Researcher: We have a 66-residue minibinder and its target, a NusA N-terminal domain-containing protein from Bacillota.

Target: MTKEFRVILDALHVLEHDKGISRDVIVEAIEAALVSAYKRNFNQAQNVRVELNLENGSIRVFARKDVVDQVFDSRLEISLDEAHKLNPVYKTGDVVELEVTPKDFGRIAAQTAKRPTVVAPNW

Starting design: SSSSSFARLFIMALAKLLRKIRRRYGPPDEDIKKDFKELLEALAKYFGLDPEEVEEFNDEIDDVLN

Predicted structure:
């Protein structure tokens, strides 16, 4: 756990224990805002969920895809053949969650605290 | 896009969602406003806004909390 994230946890604790504002409500708002920022910055079409780990401050992004026979939109759908590579029990109509956390997503958050521009010059 | 762009999008989205918290718990007193501002400032810095950028959002944060 970083010292910077500890400040956030302390602030959540104060709001919950001293003022009666549920930590879960605030965390849900934080995760929803991260989903919104992810979609606007990376890929609006994906059906994603964001998980903020309160023990270490890490952020994970999961795409939800429907298992289908014929893929029309690979952002929302995964073929049965591909789903079987993950687990043979999947069937058409199931929903698969796949971690799609951008490789630099956690680094982007930490690196942005140190630099105003994180995009490489070859961008 | 840049990391600063993500952080700004995050804070803007979070400010809108804090209106839902305000409706649930009512308008905050001054102690609660201070605690929320400290939380939002810590989150902004954690996700990559420098202190000058955080100050640019102070009026929006005050509007949400008032």
């Amino acid at each position: 756990m970083t010292k910077e994230f500890r400040v956030i946890l302390d602030a959540l604790h104060v709001l919950e224990h001293d003022k009666g504002i549920s930590r879960d409500v605030i965390v849900e708002a934080i995760e929803a805002a991260l989903v919104s920022a992810y979609k606007r910055n990376f890929n609006q079409a994906q059906n994603v969920r964001v998980e903020l780990n309160l023990e270490n401050g890490s952020i994970r992004v999961f795409a939800r895809k429907d298992v289908v026979d014929q893929v029309f939109d690979s952002r929302l759908e995964i073929s049965l053949d591909e789903a079987h590579k993950l687990n043979p029990v999947y069937k058409t109509g199931d929903v698969v969650e796949l971690e799609v956390t951008p490789k630099d997503f956690g680094r982007i958050a930490a690196q942005t605290a140190k630099r105003p521009t994180v995009v490489a010059p070859n961008w | 896009s840049s990391s600063s762009s993500f952080a700004r999008l995050f804070i803007m989205a979070l400010a809108k969602l804090l209106r839902k918290i305000r409706r649930r718990y009512g308008p905050p007193d001054e102690d609660i406003k201070k605690d929320f501002k400290e939380l939002l400032e810590a989150l902004a810095k954690y996700f990559g806004l420098d202190p000058e950028e955080v100050e640019e959002f102070n009026d929006e944060i005050d509007d949400v909390l008032n």

How does the design sit?

Modeller: Its two helices lie against a largely helical, nonpolar surface. From the first helix, F6, F10 and L14 cover a stretch running from target A29 to F42. From the second, F36, L39, L43 and Y46 meet target residues including F5, I8, L12 and L15. Target K19, R40 and N41 offer polar partners. Every structure and every effect on binding described here is computed, not measured.

Researcher: What happens in the first step, with S3G, K16R and L39Y?

Modeller: Computed binding goes down sharply. In the parent sequence, S3 grazes target I108, K16 sits near the like-charged target R40, and L39 nestles against target A11, L12 and L15. The variant has no reliable placement, so its contacts cannot be read. Tyrosine may be too bulky, but glycine can also loosen a helix.

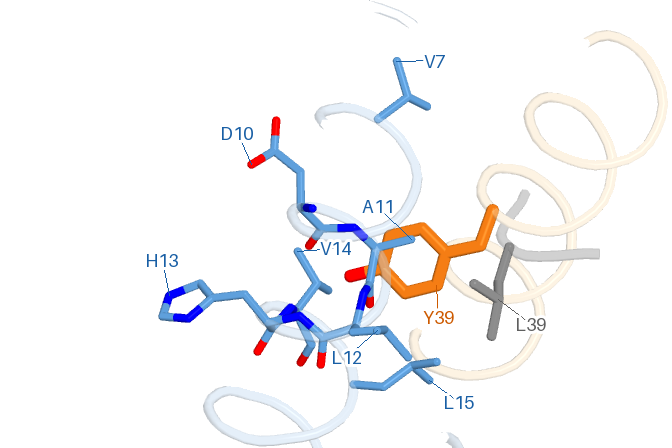
L39Y overlaid on the earlier design's pose near target A11, L12 and L15, with the old side chain gray, the new one orange and target residues blue. In every panel, a dashed line is a polar contact in that particular model; the discussion ignores those that don't recur across predictions.

Researcher: And D31S, in the second helix?

Modeller: It is predicted to be beneficial. Aspartate only brushes target K19, whereas serine forms a hydrogen bond with it. A well-placed hydroxyl seems more useful here than a loosely placed charge. D31S joins the parent sequence.

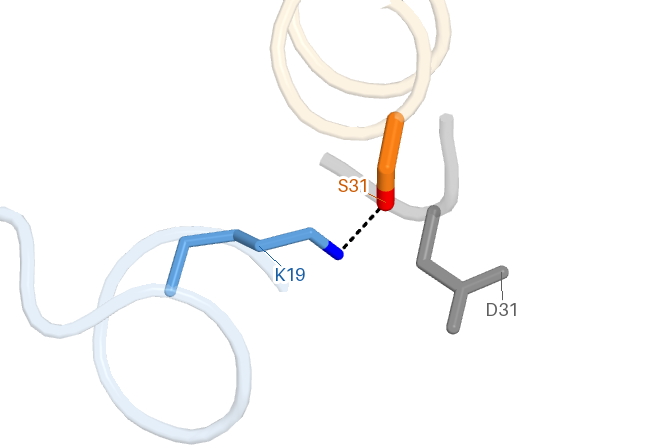
D31S beside target K19.

Researcher: What about F10Y with F47I?

Modeller: Predicted affinity falls steeply. F10 lies against target I30, A33 and L34, but tyrosine finds no stable contact, perhaps because its hydroxyl suits this nonpolar patch badly. F47 rests on target L34 and I59, while isoleucine only skims I59 and nearby residues. Binder F6 and L14 lose contacts too. Either replacement could be responsible.

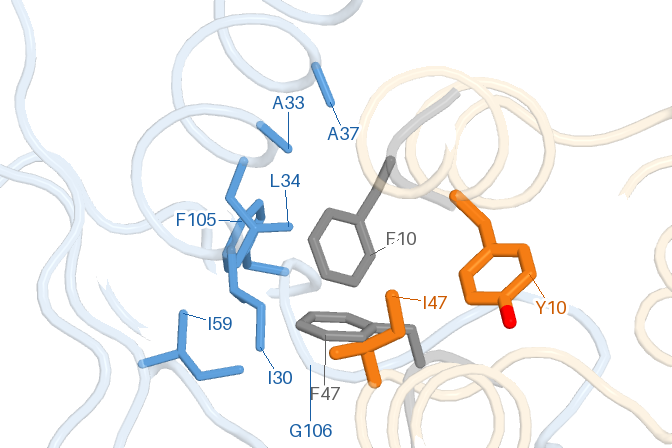
F10Y and F47I among target I30, A33, L34 and I59.

Researcher: How do S5R and L17R fare, both in the first helix?

Modeller: The pair gives a better predicted binder. R5 hydrogen-bonds to target N41, which serine hardly reaches. R17 keeps leucine's contacts with target A29 and A33 and adds A32; arginine's long stem can cover alanines while its charge stays in water. Both are carried forward, with the credit unresolved.

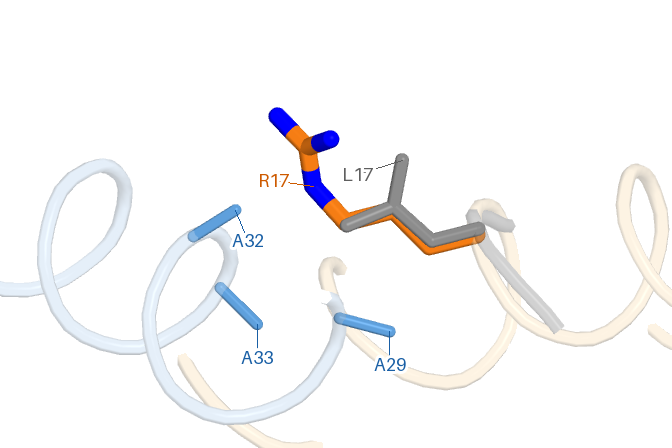
L17R over target A29, A32 and A33.

Researcher: Next come L9D and Y46F.

Modeller: Together they are predicted to be neutral. Like leucine, D9 touches target A37 and R40, and it forms a salt bridge to R40 and a hydrogen bond to target N41. However, binder R5 loses its bond to N41, and F46 lacks the hydroxyl that bonds to the backbone of target G57. Gains and losses may cancel. The parent sequence stays.

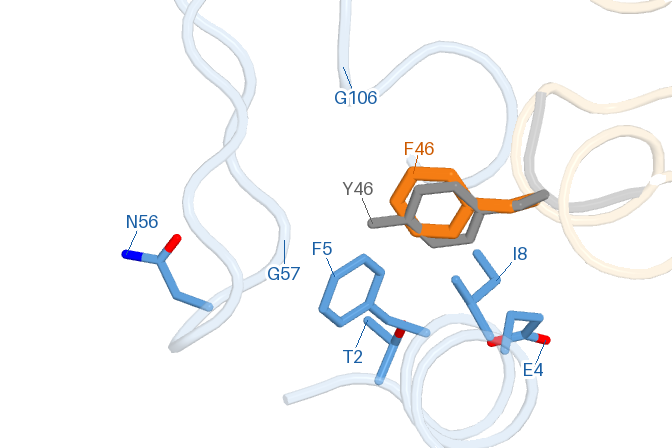
Y46F near target E4, F5, I8 and G57.

Researcher: What does L39A do alone?

Modeller: Computed binding goes down. Leucine sits against target A11 and L12, whereas alanine scarcely reaches the surface, probably leaving a gap. Contacts around target K19 also rearrange, and binder S31 loses its hydrogen bond.

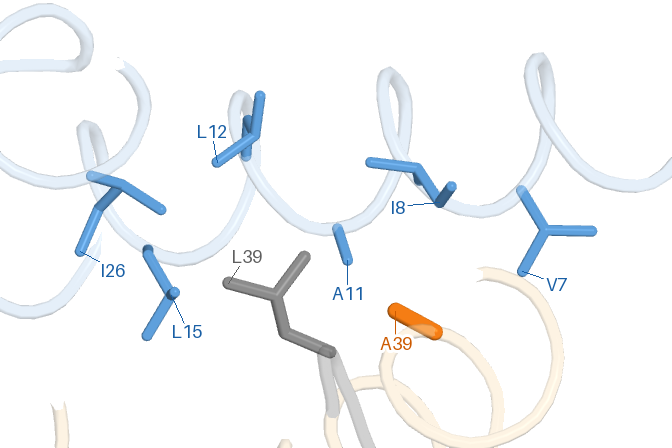
L39A facing target A11, L12 and L15.

Researcher: And Y25M, at the end of the first helix?

Modeller: Predicted affinity is about unchanged. Methionine leans on target I21 as tyrosine does, so that contact apparently needs no ring. The parent sequence keeps Y25.

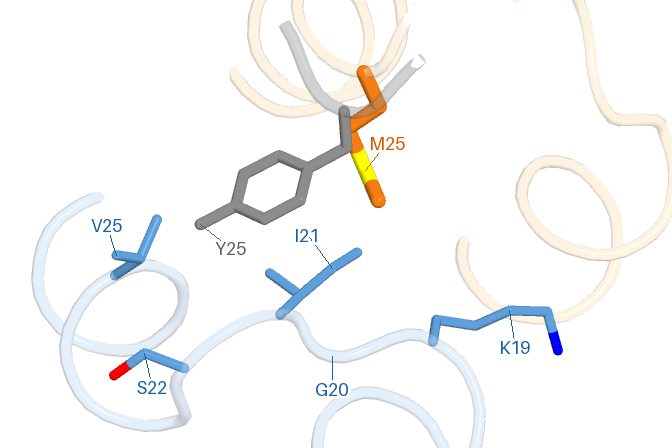
Y25M beside target I21 and S22.

Researcher: Does S2N, near the binder's N-terminus, change anything?

Modeller: It is predicted to be neutral. Serine and asparagine both make only glancing contact with target N41 and D104, and the replacement is not kept.

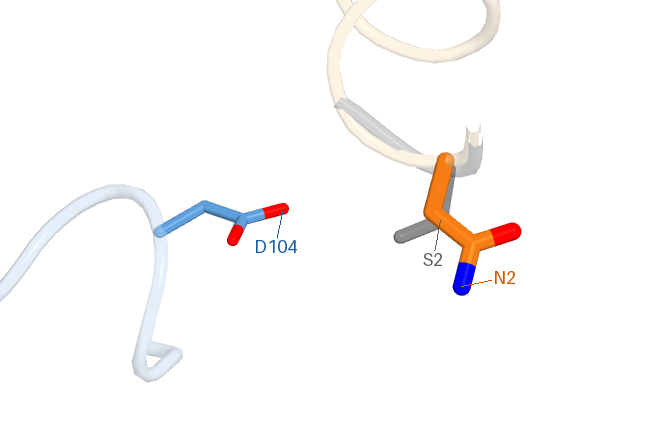
S2N near target D104.

Researcher: The next step combines S2V, L9D and I32T.

Modeller: Predicted affinity rises. V2 remains peripheral, and T32 touches target K19 as isoleucine does. D9 keeps contact with target A37 and R40 and takes up a hydrogen bond to target N41, while binder R5 now simply rests against N41. Binder Y25 also bonds to the backbone of target S22, and binder L39 regains target L15. Aspartate plausibly suits its polar neighbours, but the step does not isolate it. All three enter the parent sequence.

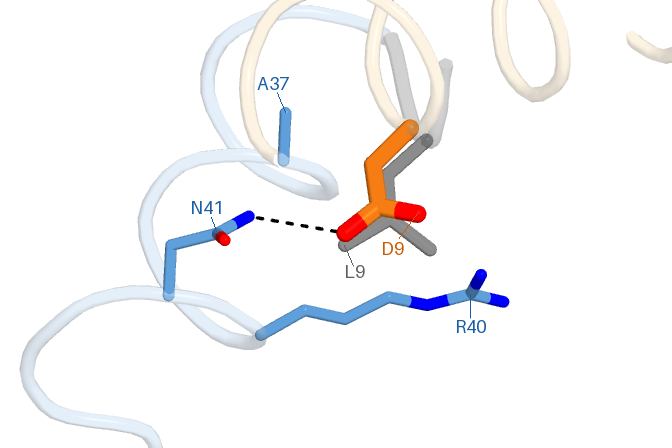
L9D beside target A37, R40 and N41.

Researcher: What follows from Y25L and L43F?

Modeller: Computed binding holds about level. L25 still touches target I21 but gives up the bond to target S22, and F43 meets target I8 and I30 just as leucine does. Position 43 seems to have room for a larger nonpolar group. Neither is adopted.

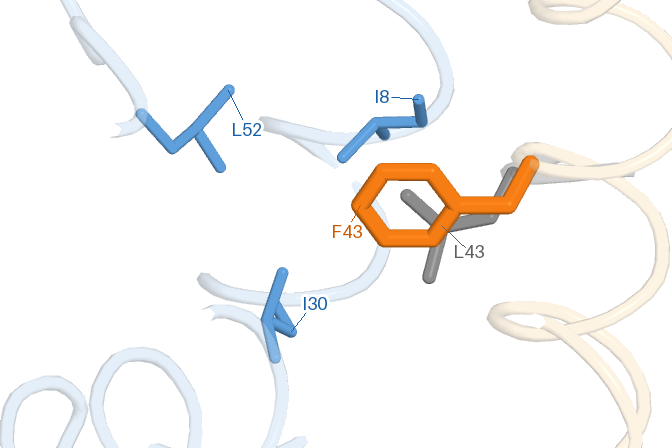
L43F near target I8, I30 and L52.

Researcher: And F6L with R17K?

Modeller: That variant is a poorer predicted binder. F6 reaches target L34, A37, Y38, N41, F42 and F105, and the smaller leucine lets go of L34 and Y38. Lysine keeps target A32 but loses arginine's contact with A33. Both cover less surface, so either may contribute.

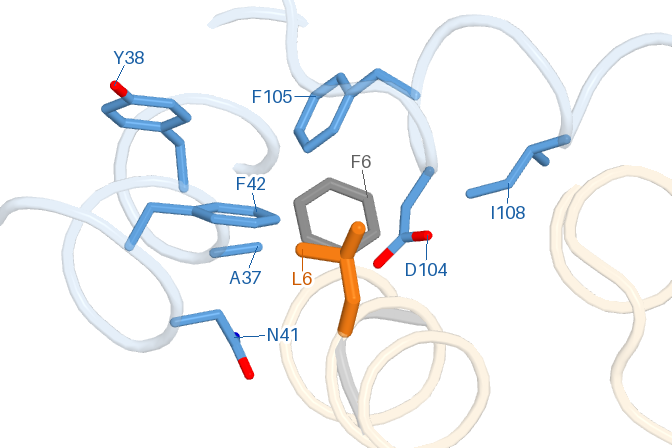
F6L among target A37, Y38, N41, F42 and F105.

Researcher: How about F36W and L43V, in the second helix?

Modeller: They are predicted to be deleterious. Tryptophan adds target I26 to phenylalanine's contacts with target L15 and I21, but the shorter valine keeps target I8 and loses I30. Binder S31 and D35 also lose their hydrogen bond and salt bridge to target K19. Trading bulk between these positions may disturb how the helix sits.

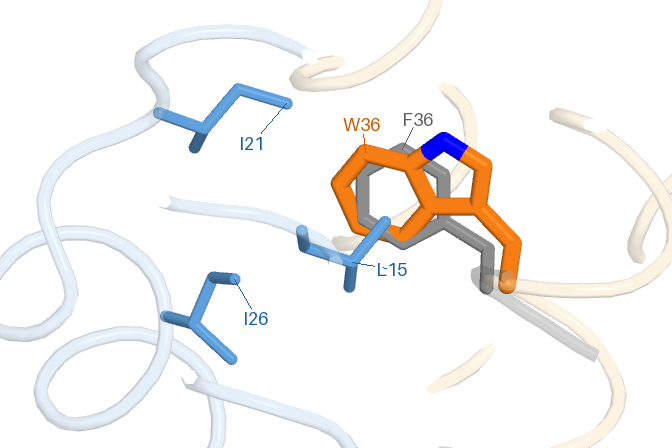
F36W against target L15, I21 and I26.

Researcher: Now F6W, R17W and K45T.

Modeller: Computed binding goes down. W6 bonds to the backbone of target D104 but leaves target L34, A37, Y38 and F42, which suggests it is too large for phenylalanine's site. W17 touches the same target alanines as arginine, and neither residue at 45 has a lasting contact. Position 6 is the likeliest cause, though it is not isolated.

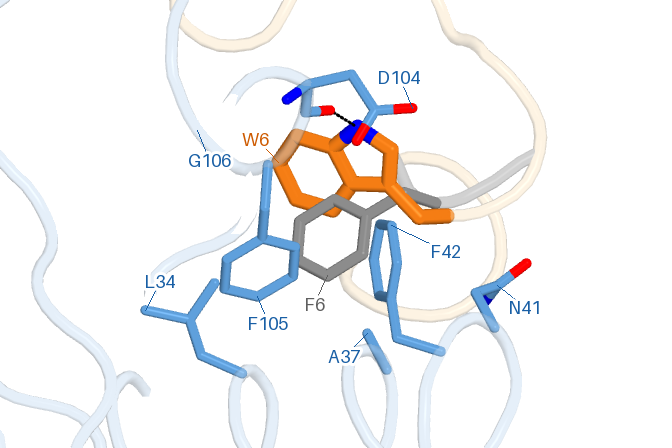
F6W near target L34, A37, F42, D104 and F105.

Researcher: What about A13I with Y46F?

Modeller: Predicted affinity falls. Isoleucine extends from alanine's contact with target A33 to S36 and A37, while binder D9 loses A37, possibly through crowding. F46 again loses the bond to target G57. Since Y46F also appears in a neutral pair, its own cost is uncertain.

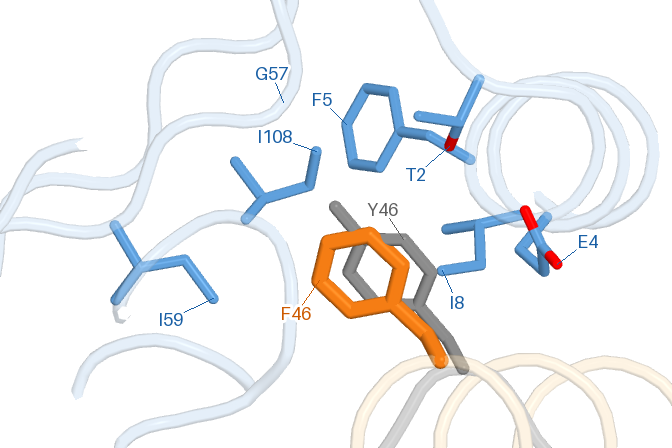
Y46F near target F5, I8, G57 and I108.

Researcher: And R5H, R17Y and F36W together?

Modeller: The result is a poorer predicted binder. Histidine only grazes target N41, where arginine rests against it. Y17 keeps target A32 and A33, and W36 again adds target I26 to L15 and I21. The weaker N41 contact might matter, but the contacts give no clear explanation.

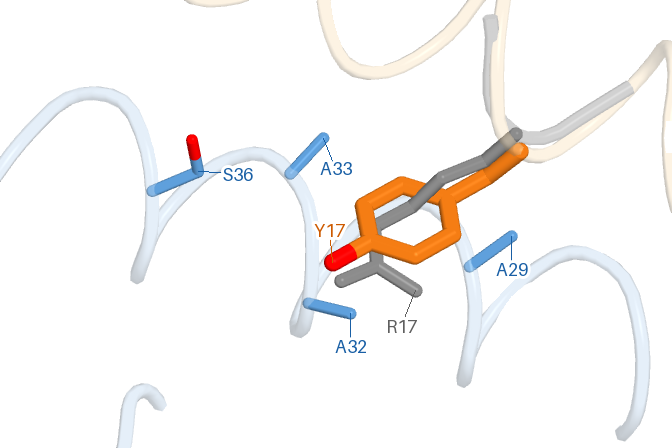
R17Y over target A29, A32, A33 and S36.

Researcher: What do R24L and F36L do?

Modeller: Computed binding scarcely moves. Either residue at 24 just brushes target V25. L36 keeps target L15 but loses target I21, which the binder's own I21 now touches, perhaps compensating. The parent sequence is unchanged.

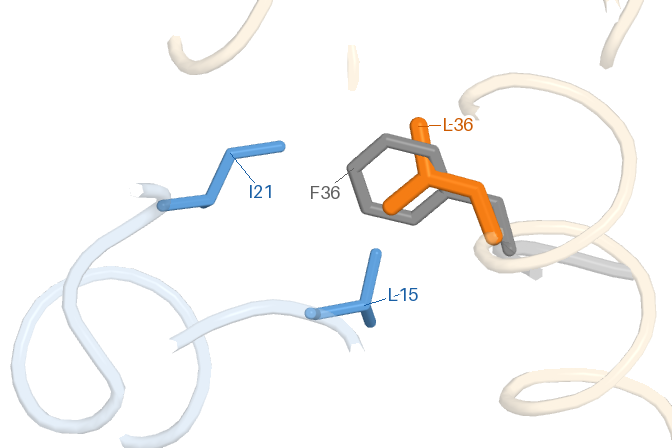
F36L beside target L15 and I21.

Researcher: Then F36W paired with L43N?

Modeller: They are predicted to be strongly deleterious. The binder shifts: W36 holds target L15 but not I21, and N43 leaves target I8 and I30 for V7. Burying a polar amide between isoleucines is probably costly, although tryptophan may share the blame.

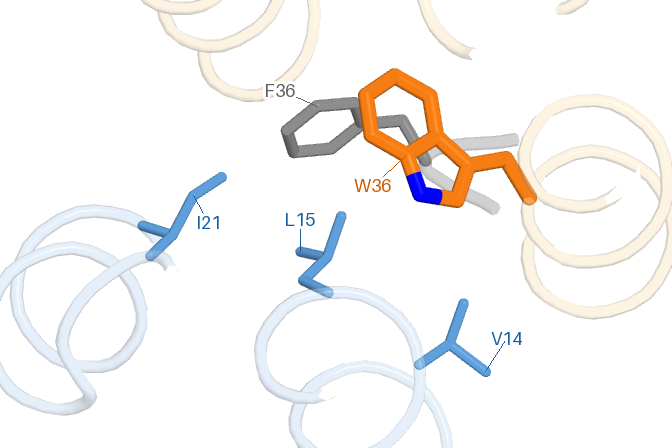
F36W near target V14, L15 and I21.

Researcher: How do F10L, L39E and G48L fare?

Modeller: Predicted affinity falls a long way. The binder changes position, with L10 losing target I30 while picking up I8 and A37. E39 keeps target A11, loses L12 and L15, and lies near the like-charged target D10. The binder's loop position 48 stays clear of the target. A charge in leucine's nonpolar site is a plausible cause, but the smaller residue at 10 may also count.

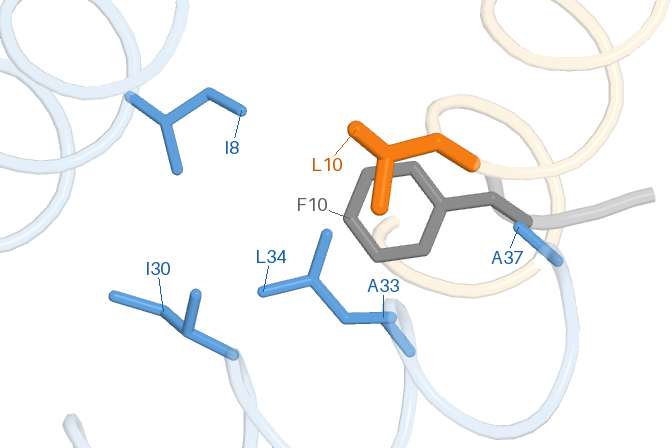
F10L among target I8, I30, A33, L34 and A37.

Researcher: And L39I alone?

Modeller: Computed binding goes down. Isoleucine keeps target A11 and L12 but misses L15, and binder D35 loses its salt bridge to target K19 as binder D29 gains one. The side chains are equal in size, so branching close to the backbone probably fits less well.

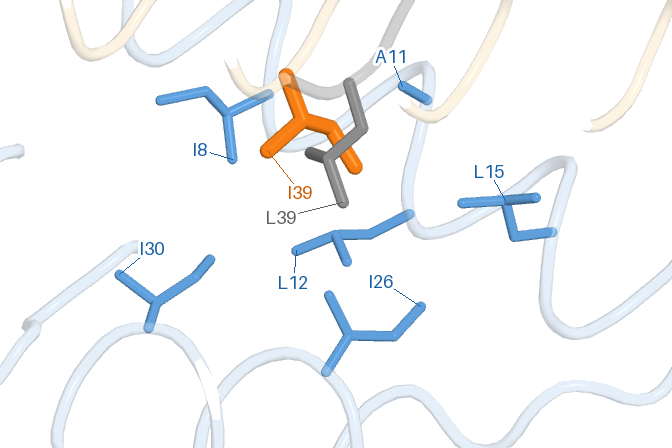
L39I facing target A11, L12 and L15.

Researcher: Which design comes out best overall?

Modeller: The one carrying S2V, S5R, L9D, L17R, D31S and I32T. It is a far better predicted binder than the start, with a confidently modelled interface.

Final design: SVSSRFARDFIMALAKRLRKIRRRYGPPDESTKKDFKELLEALAKYFGLDPEEVEEFNDEIDDVLN

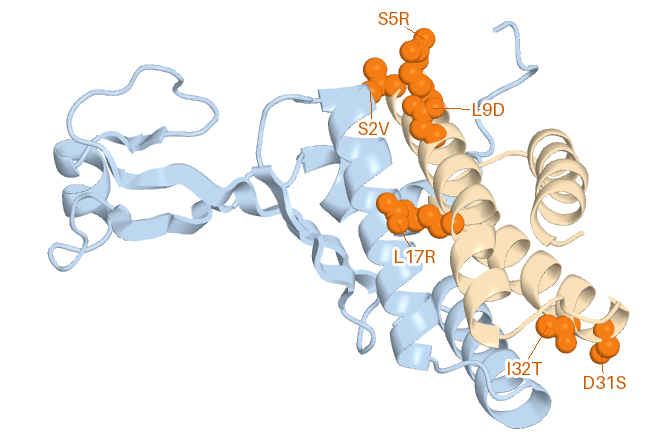
The whole final complex, with the target pale blue, the binder pale orange and side chains that differ from the start as orange spheres.

Researcher: So what does this target want from a binder?

Modeller: The predictions favor a closely fitted nonpolar centre with polar residues around it. On the binder, that means phenylalanine at 6 against target L34, Y38 and F42, and at 10 and 47 around target L34. It also means leucine at 39 against target A11, L12 and L15, and leucine or phenylalanine at 43 to reach target I8 and I30. L14, a small A13 and Y46, with its bond to target G57, complete that surface. Only the preference at 39 rests on single replacements.

At the rim, the predictions favor binder S31 for target K19 and, as parts of combined steps, T32 nearby, R5 and D9 by target N41 and R40, and R17 across target A32 and A33. Binder positions 2, 24 and 25 look tolerant, and 36 appears to accept leucine. The predictions argue against shrinking or reshaping L39, and against combinations that put polar groups at 10, 39 or 43, or tryptophan at 6 or 36.